Changing a minibinder against a MarR-type protein

A glycine, the residue with no side chain, lies in a loop amid the lysines, threonines and acidic residues of one patch on the target. That target is an HTH marR-type domain-containing protein from Erysipelotrichaceae, possibly just one domain of it, and the binder is an 85-residue miniprotein. Nothing here is measured: the structures are computed, and each effect on binding is a judgement drawn from the modelled interface.

Target sequence: MQKNIGRLVSIVYRKRQSIINSLFQEENLPNAEVSILLHLYGNDGLSQEKLTKYLSIDKAAIARSISSLETKGYLRRVKNPKDKREYQIHLTKLGMDSEVLVKGKLDRLNESLLDGVSQKDIDIAYDVLTNIVNNLGIKLQEERK

Starting binder: ESLREKAKRLAREIIELAKKGTPEAKKRVKKLAREAIAVAASLGEGPKSPSGKLQNLLANTGVASKGKASPEVIKELEKILAELQ

Backbone model:
Amino acid sequence: MQKNIGRLVSIVYRKRQSIINSLFQEENLPNAEVSILLHLYGNDGLSQEKLTKYLSIDKAAIARSISSLETKGYLRRVKNPKDKREYQIHLTKLGMDSEVLVKGKLDRLNESLLDGVSQKDIDIAYDVLTNIVNNLGIKLQEERK
Amino acid sequence: ESLREKAKRLAREIIELAKKGTPEAKKRVKKLAREAIAVAASLGEGPKSPSGKLQNLLANTGVASKGKASPEVIKELEKILAELQ
């Protein structure tokens, strides 16, 4: 195989992460925290353990990002009434109300990244990336809307 | 200025601006409330402390997200500010 998918994925990831950090500078939301918020929009009360599994990010990094979001007032941790050894992650009103802004900025970024790409090619690329994610043994969480 | 004094100053400014209700005041209230949340969190005094109550009130009532404070929220802010003394 002549094409280096791994190199392109790494470049896209690093540059997109940098862009998101700049894009959310006023909100002080780095990429990891934006990702957590995105999963919580429509999945309020998700356990920290499930969030870690769904994001496939280092457990310590998720814990730091949740703590940071709690300090910033976007979420709070609540002990699970059915299992007091685990926490449920709930959005505050600030967290819930941020959805329109966060999704709006990310949608505009996505449009910019896909500039000049036909809808047919977008659909193919999405399916290819989904297949790669599945080959890595990662279960994708259903996106709200 | 200590973190506690900063929290008190921010709370007073939020109360004064929230009573005005203008679009300009609401924009400033949002910024001040987010700053106050971070300051209160940095004090680390727990959720039942006055600073913890300030953090929770601002994050959960639309003050930080929309710059709006109902008369009931303003009254609670004033109570918390008195407790921060």

All changes are made in the binder. Each round is compared with the incumbent, the best design so far.

What does A59Q do to the starting design? Ala59 sits in the binder's third helix, and its contacts are unknown because the starting design has no dependable placement on the target. The change is predicted to diminish binding. The variant is just as unsettled, so no contact explains the loss.

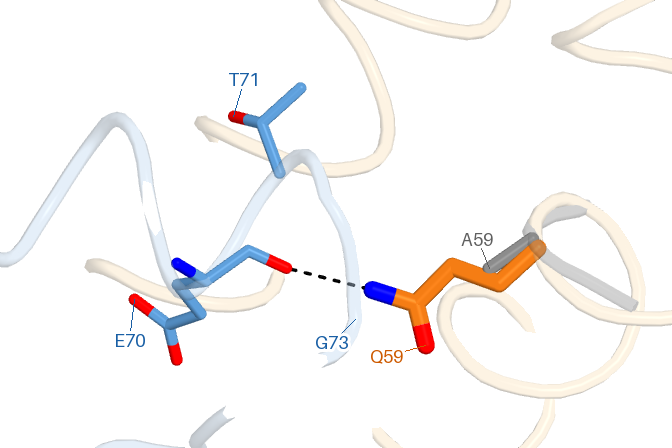
A59Q near target Glu70, Thr71 and Gly73, with the old binder laid onto the new pose, the old side chain gray, the new one orange and target residues blue. The close-ups each come from a single predicted structure, whose polar contacts are dashed; the text goes by what most predictions agree on, which may be fewer bonds.

How about A59R/N60Q, which puts a positive charge and a longer amide into the third helix? Neither Ala59 nor Asn60 has a known partner. This pair is predicted to diminish binding, and the binder's position remains uncertain.

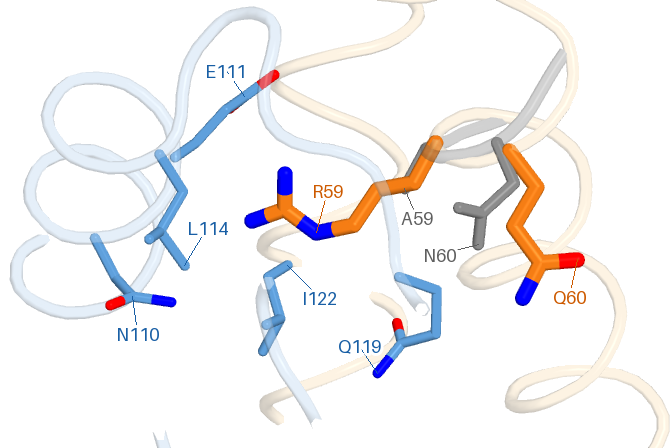
A59R/N60Q near target Asn110, Glu111 and Leu114, with the old binder laid onto the new pose.

What comes of K31H/T61Y? Lys31 is in the second helix and Thr61 in the loop after the third, both without established contacts. With rings at these positions, predicted binding diminishes. No reliable complex emerges to show why.

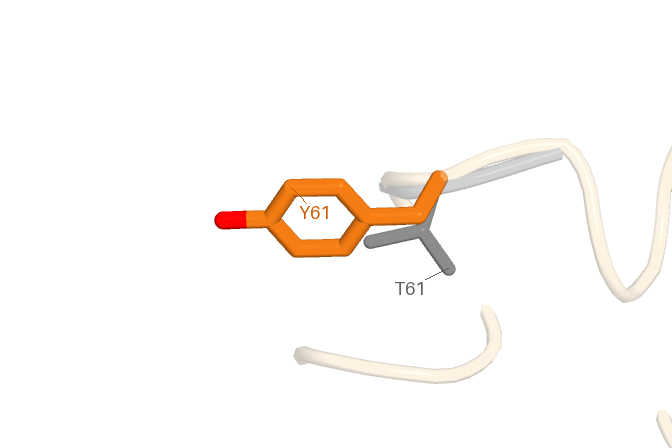
T61Y, with the old binder laid onto the new pose and no target residue close enough to draw.

What happens with N60Y/G62Q? Asn60 and the flexible loop residue Gly62 touch nothing that can be named with confidence. Enlarging both is predicted to diminish binding. The binder again finds no definite site, and the starting design stays the incumbent.

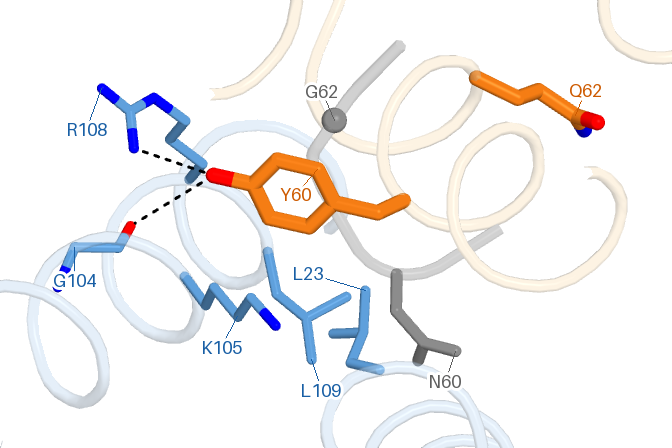
N60Y/G62Q near target Leu23, Lys105 and Arg108, with the old binder laid onto the new pose.

And K31F/A41R, both in the second helix? Lys31 and Ala41 have no assigned partners, and the changes remove a positive charge from one position while adding one at the other. Binding is predicted to diminish, with the placement still too doubtful to suggest a cause.

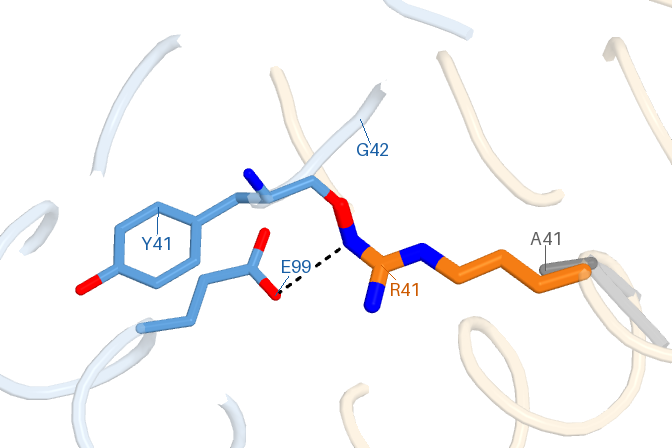
A41R near target Tyr41, Gly42 and Glu99, with the old binder laid onto the new pose.

What follows from Q55R/G62D? Gln55, in the third helix, and Gly62 are both neutral and without known contacts. The pair is predicted to boost binding and becomes the incumbent. The binder now has a definite placement: Arg55 hydrogen-bonds to the backbone of target Glu70, while Asp62 forms a salt bridge with target Lys93, despite lying near the like charge of target Asp97. Arginine is a good donor for the carbonyls exposed near a helix end. The two polar links may together fix the binder in place, though their shares cannot be separated.

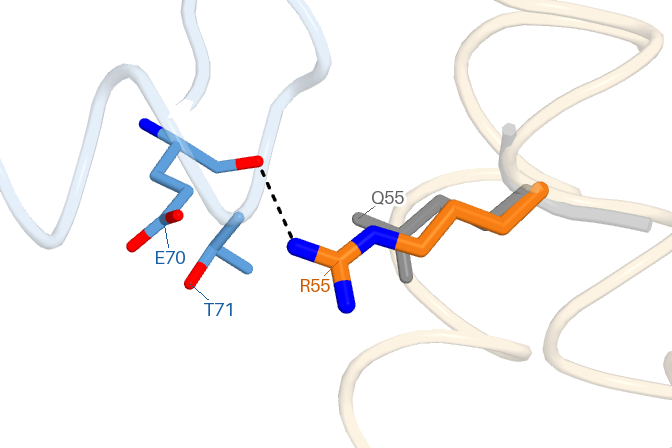
Q55R beside target Glu70 and Thr71.

How does the new incumbent take I37H/A59F? Ile37, in the second helix, rests against target Lys72. Ala59 lies against target Gly73 and Thr92, and its backbone hydrogen-bonds to that of target Leu94. The changes are predicted to diminish binding sharply, and the defined placement is lost. Phenylalanine may crowd a close approach, or histidine may suit the lysine's hydrocarbon stem poorly.

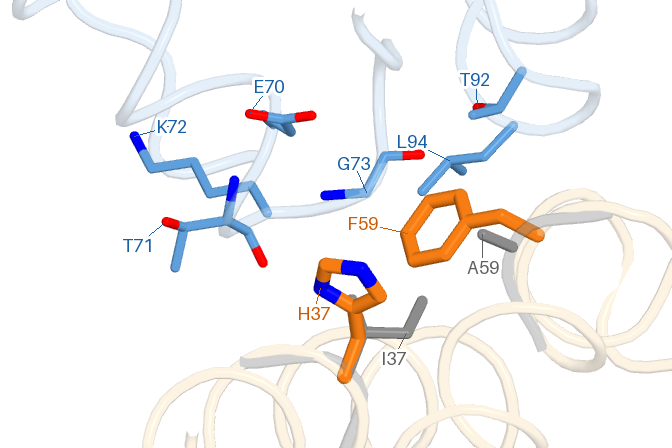
I37H/A59F laid onto the earlier pose, near target Lys72, Gly73, Thr92 and Leu94.

What about A59Q/T61S? Ala59 has the contacts just described, and Thr61 only grazes target Lys93. Here the prediction is a boost in binding, and both changes are kept. Gln59 retains alanine's contacts and adds a backbone hydrogen bond to target Lys93, while Ser61 still only brushes that residue. A closer backbone fit may be the reason. A59Q alone lost ground in the starting design, so its effect may depend on an established placement or on the accompanying serine.

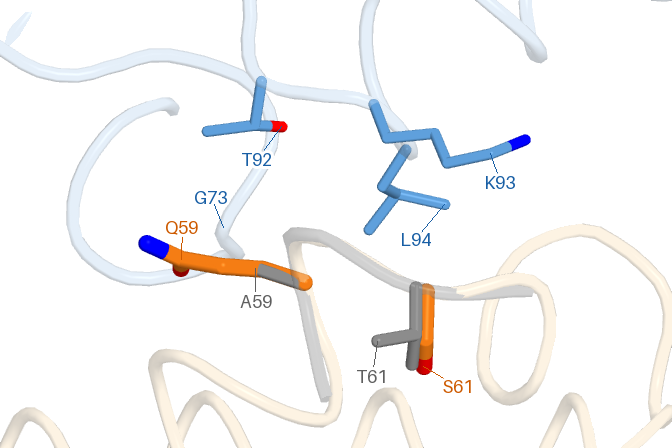
A59Q/T61S beside target Gly73, Thr92, Lys93 and Leu94.

Where does Q59Y lead? Gln59 sits against target Gly73 and Thr92, with backbone bonds to target Lys93 and Leu94. Tyrosine is predicted to diminish binding greatly. The binder no longer settles on the site, probably because a broad, rigid ring cannot fit where the two backbones meet. The earlier phenylalanine variant agrees with that reading.

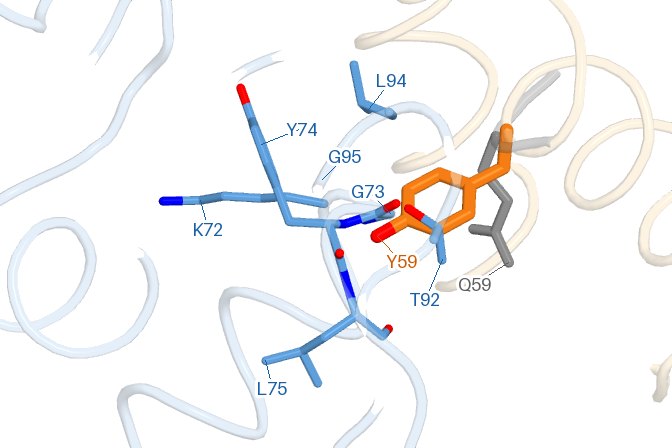
Q59Y laid onto the earlier pose, near target Gly73, Tyr74, Thr92 and Leu94.

What is the effect of A38V? Ala38, in the second helix, makes only glancing contact with target Thr71. This single change is predicted to boost binding and joins the incumbent. Val38 leans on target Lys72, alongside the binder's Ile37. Lysine is nonpolar for much of its length, and valine's extra methyl groups probably cover that stem better.

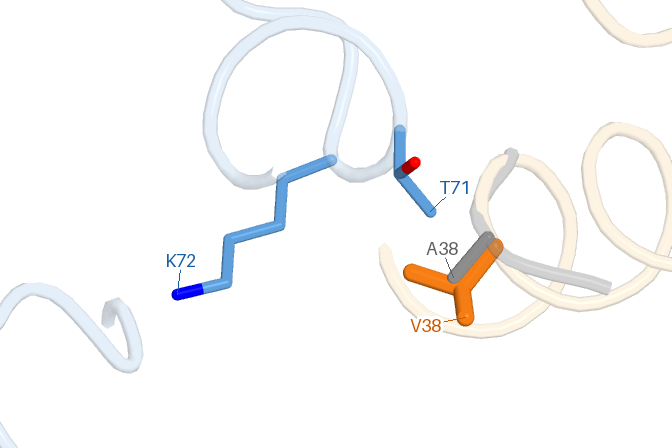
A38V beside target Thr71 and Lys72.

What if two arginines are replaced, in R34Q/R55H? Arg34, in the second helix, lightly touches target Glu27, Tyr74 and Leu94, and Arg55 bonds to the backbone of target Glu70. Predicted binding diminishes steeply. No dependable placement remains. Both replacements are shorter and largely uncharged, so reach or attraction to the target's glutamates may be lost at either position.

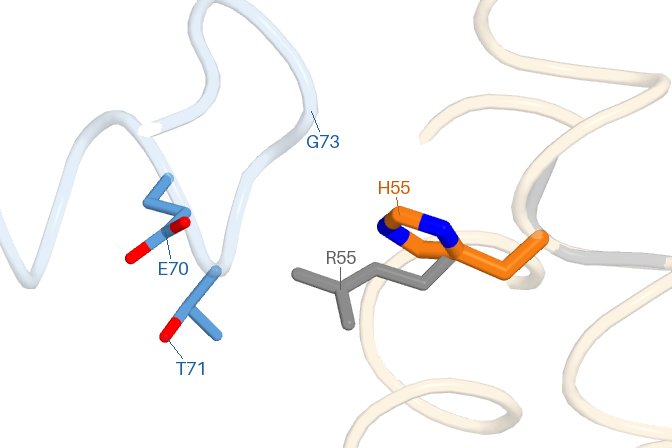
R55H laid onto the earlier pose, near target Glu70, Thr71 and Gly73.

What does R55L do on its own? Arg55 supplies the hydrogen bond to the backbone of target Glu70. Leucine is predicted to diminish binding by a wide margin. The complex becomes uncertain, and this time the loss belongs to position 55 alone. Leucine's side chain has neither a charge nor a hydrogen-bond donor, so it probably cannot serve as the anchor.

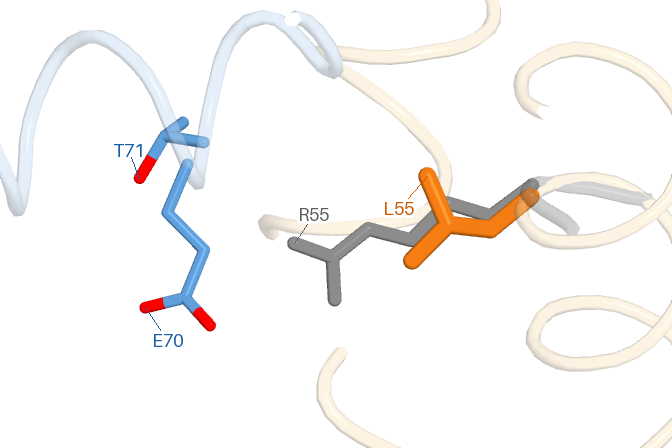
R55L laid onto the earlier pose, near target Glu70 and Thr71.

How does R55T/N60Q fare? Arg55 has that same backbone bond, and Asn60 just skims target Thr92 and Lys93. The prediction is for much diminished binding, again without a settled placement. Threonine can donate a hydrogen bond but is likely too short to make this one, although Gln60 may share the blame.

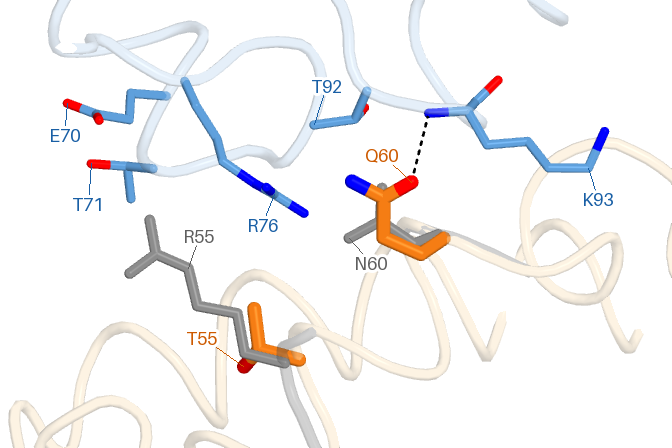
R55T/N60Q near target Glu70, Thr71, Thr92 and Lys93.

What happens when the loop takes D62P/K66E? Asp62 pairs with target Lys93 while sitting near target Asp97, and Lys66 lies close to the like charge of Lys93. Together the changes are predicted to diminish binding heavily. Pro62 touches Lys93 but cannot form a salt bridge, and Glu66 trades one repulsion for another, now with Asp97. The lost charge pair is a plausible cause, as is proline's constraint on the loop.

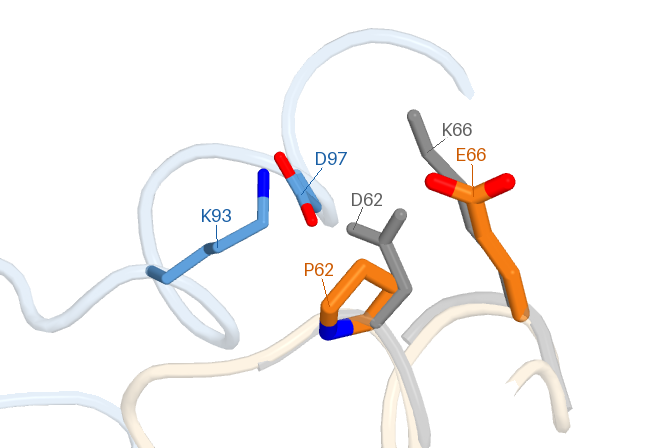
D62P/K66E beside target Lys93 and Asp97.

And K30A/Q59I? Lys30, in the second helix, has no lasting target contact, while Gln59 meets target Gly73 and Thr92 and bonds to the backbones of target Lys93 and Leu94. The pair is predicted to boost binding greatly and forms the new incumbent. Ala30 stays clear of the target, and Ile59 keeps glutamine's contacts except the Lys93 bond. Elsewhere, Arg34 bonds to the backbone of target Glu26 and rests on Glu27, Arg55 gains a bond to the backbone of target Thr71, and Ala41 leaves Thr71. A compact hydrophobic group over the glycine may seat the whole binder better, but an indirect contribution from Ala30 cannot be excluded.

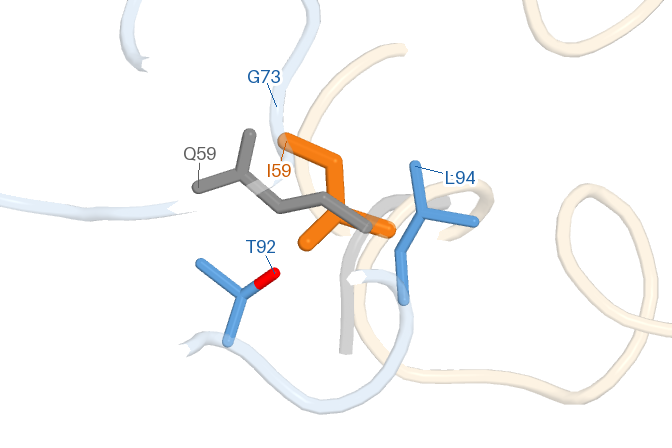
Q59I beside target Gly73, Thr92 and Leu94.

What does S42A/I59A bring? Ser42, in the second helix, has no persistent partner, and Ile59 covers target Gly73 and Thr92. A large drop in binding is predicted. Ala42 stays out of contact, while Ala59 keeps Gly73 and the backbone bond to target Leu94 but no longer reaches Thr92. Arg55 also loses its bond to target Thr71. Underfilling at position 59 is the likelier explanation, though the round does not isolate it.

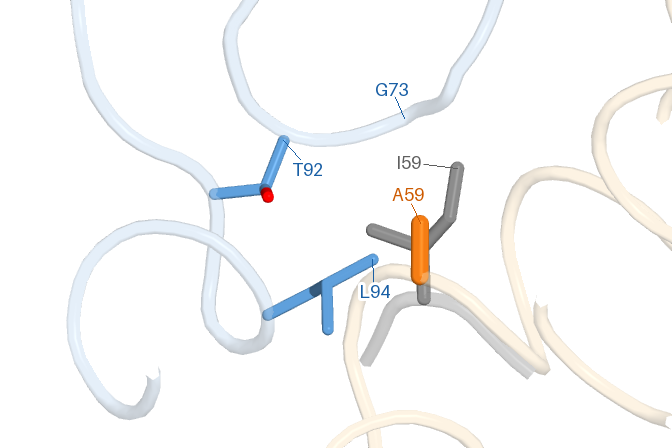
I59A beside target Gly73, Thr92 and Leu94.

What about a charge there, with I59E? Ile59 offers a nonpolar surface to target Gly73 and Thr92 and bonds through its backbone to target Leu94. Glutamate is predicted to diminish binding severely. It keeps those contacts and even adds a salt bridge to target Arg76, and Ala41 returns to target Thr71. However, Arg55 loses its Thr71 bond and now lies near the like charge of Arg76, while Arg34 comes off target Glu27. The salt bridge apparently cannot repay this shift and the cost of partly burying a charge.

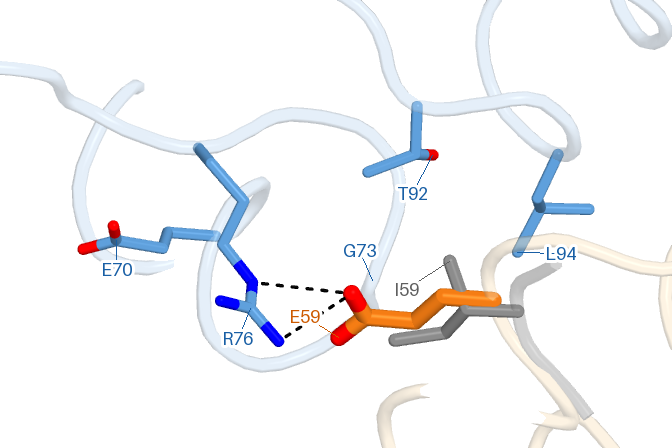
I59E beside target Gly73, Arg76, Thr92 and Leu94.

What results from I37E/K66N? Ile37 lies along target Lys72, and Lys66 is near the positive charge of target Lys93. Binding is predicted to be greatly diminished, and the placement becomes unreliable. Although both changes look electrostatically favorable, Lys72 may serve mainly as a nonpolar surface that glutamate covers poorly. Asn66 could also contribute.

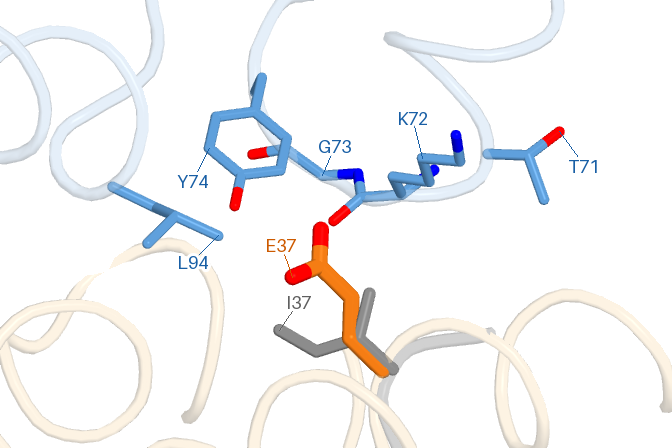
I37E laid onto the earlier pose, near target Thr71, Lys72 and Gly73.

The best design overall is the incumbent left by K30A/Q59I, which differs from the start by K30A/A38V/Q55R/A59I/T61S/G62D. It has a confidently modelled interface and is predicted to bind far better than the starting design.

Final binder: ESLREKAKRLAREIIELAKKGTPEAKKRVAKLAREAIVVAASLGEGPKSPSGKLRNLLINSDVASKGKASPEVIKELEKILAELQ

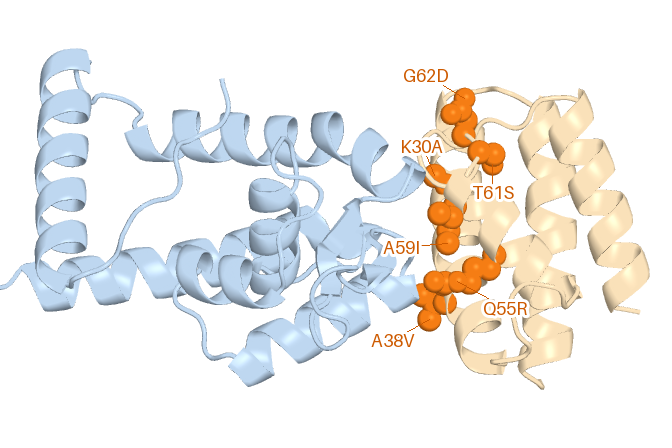
The whole final complex, with the target pale blue, the binder pale orange and side chains that differ from the start as orange spheres.

So what does this target want from a binder? At binder position 59, the predictions favor a medium-sized hydrophobic side chain such as isoleucine, covering target Gly73 and Thr92 while the backbone bonds to target Leu94. At 55 they favor arginine, long enough to reach the backbone of target Glu70 and Thr71. Branched nonpolar residues at 37 and 38 suit target Lys72, with the clearest evidence for Val38.

Around that center, the favored design has Arg34 against target Glu26 and Glu27, and Asp62 paired with target Lys93, though neither is tested alone. Its unchanged Ala64 and Ser65 rest on target Leu94, with Ser65 also hydrogen-bonding to target Asp97.

The predictions weigh against aromatic rings or glutamate at 59 and shorter replacements for Arg55. Less certainly, they disfavor shrinking Ile59, putting polar residues at 37 and giving up the salt bridge at 62. On this charged patch, they do not favor adding a charge pair at the expense of a close nonpolar fit.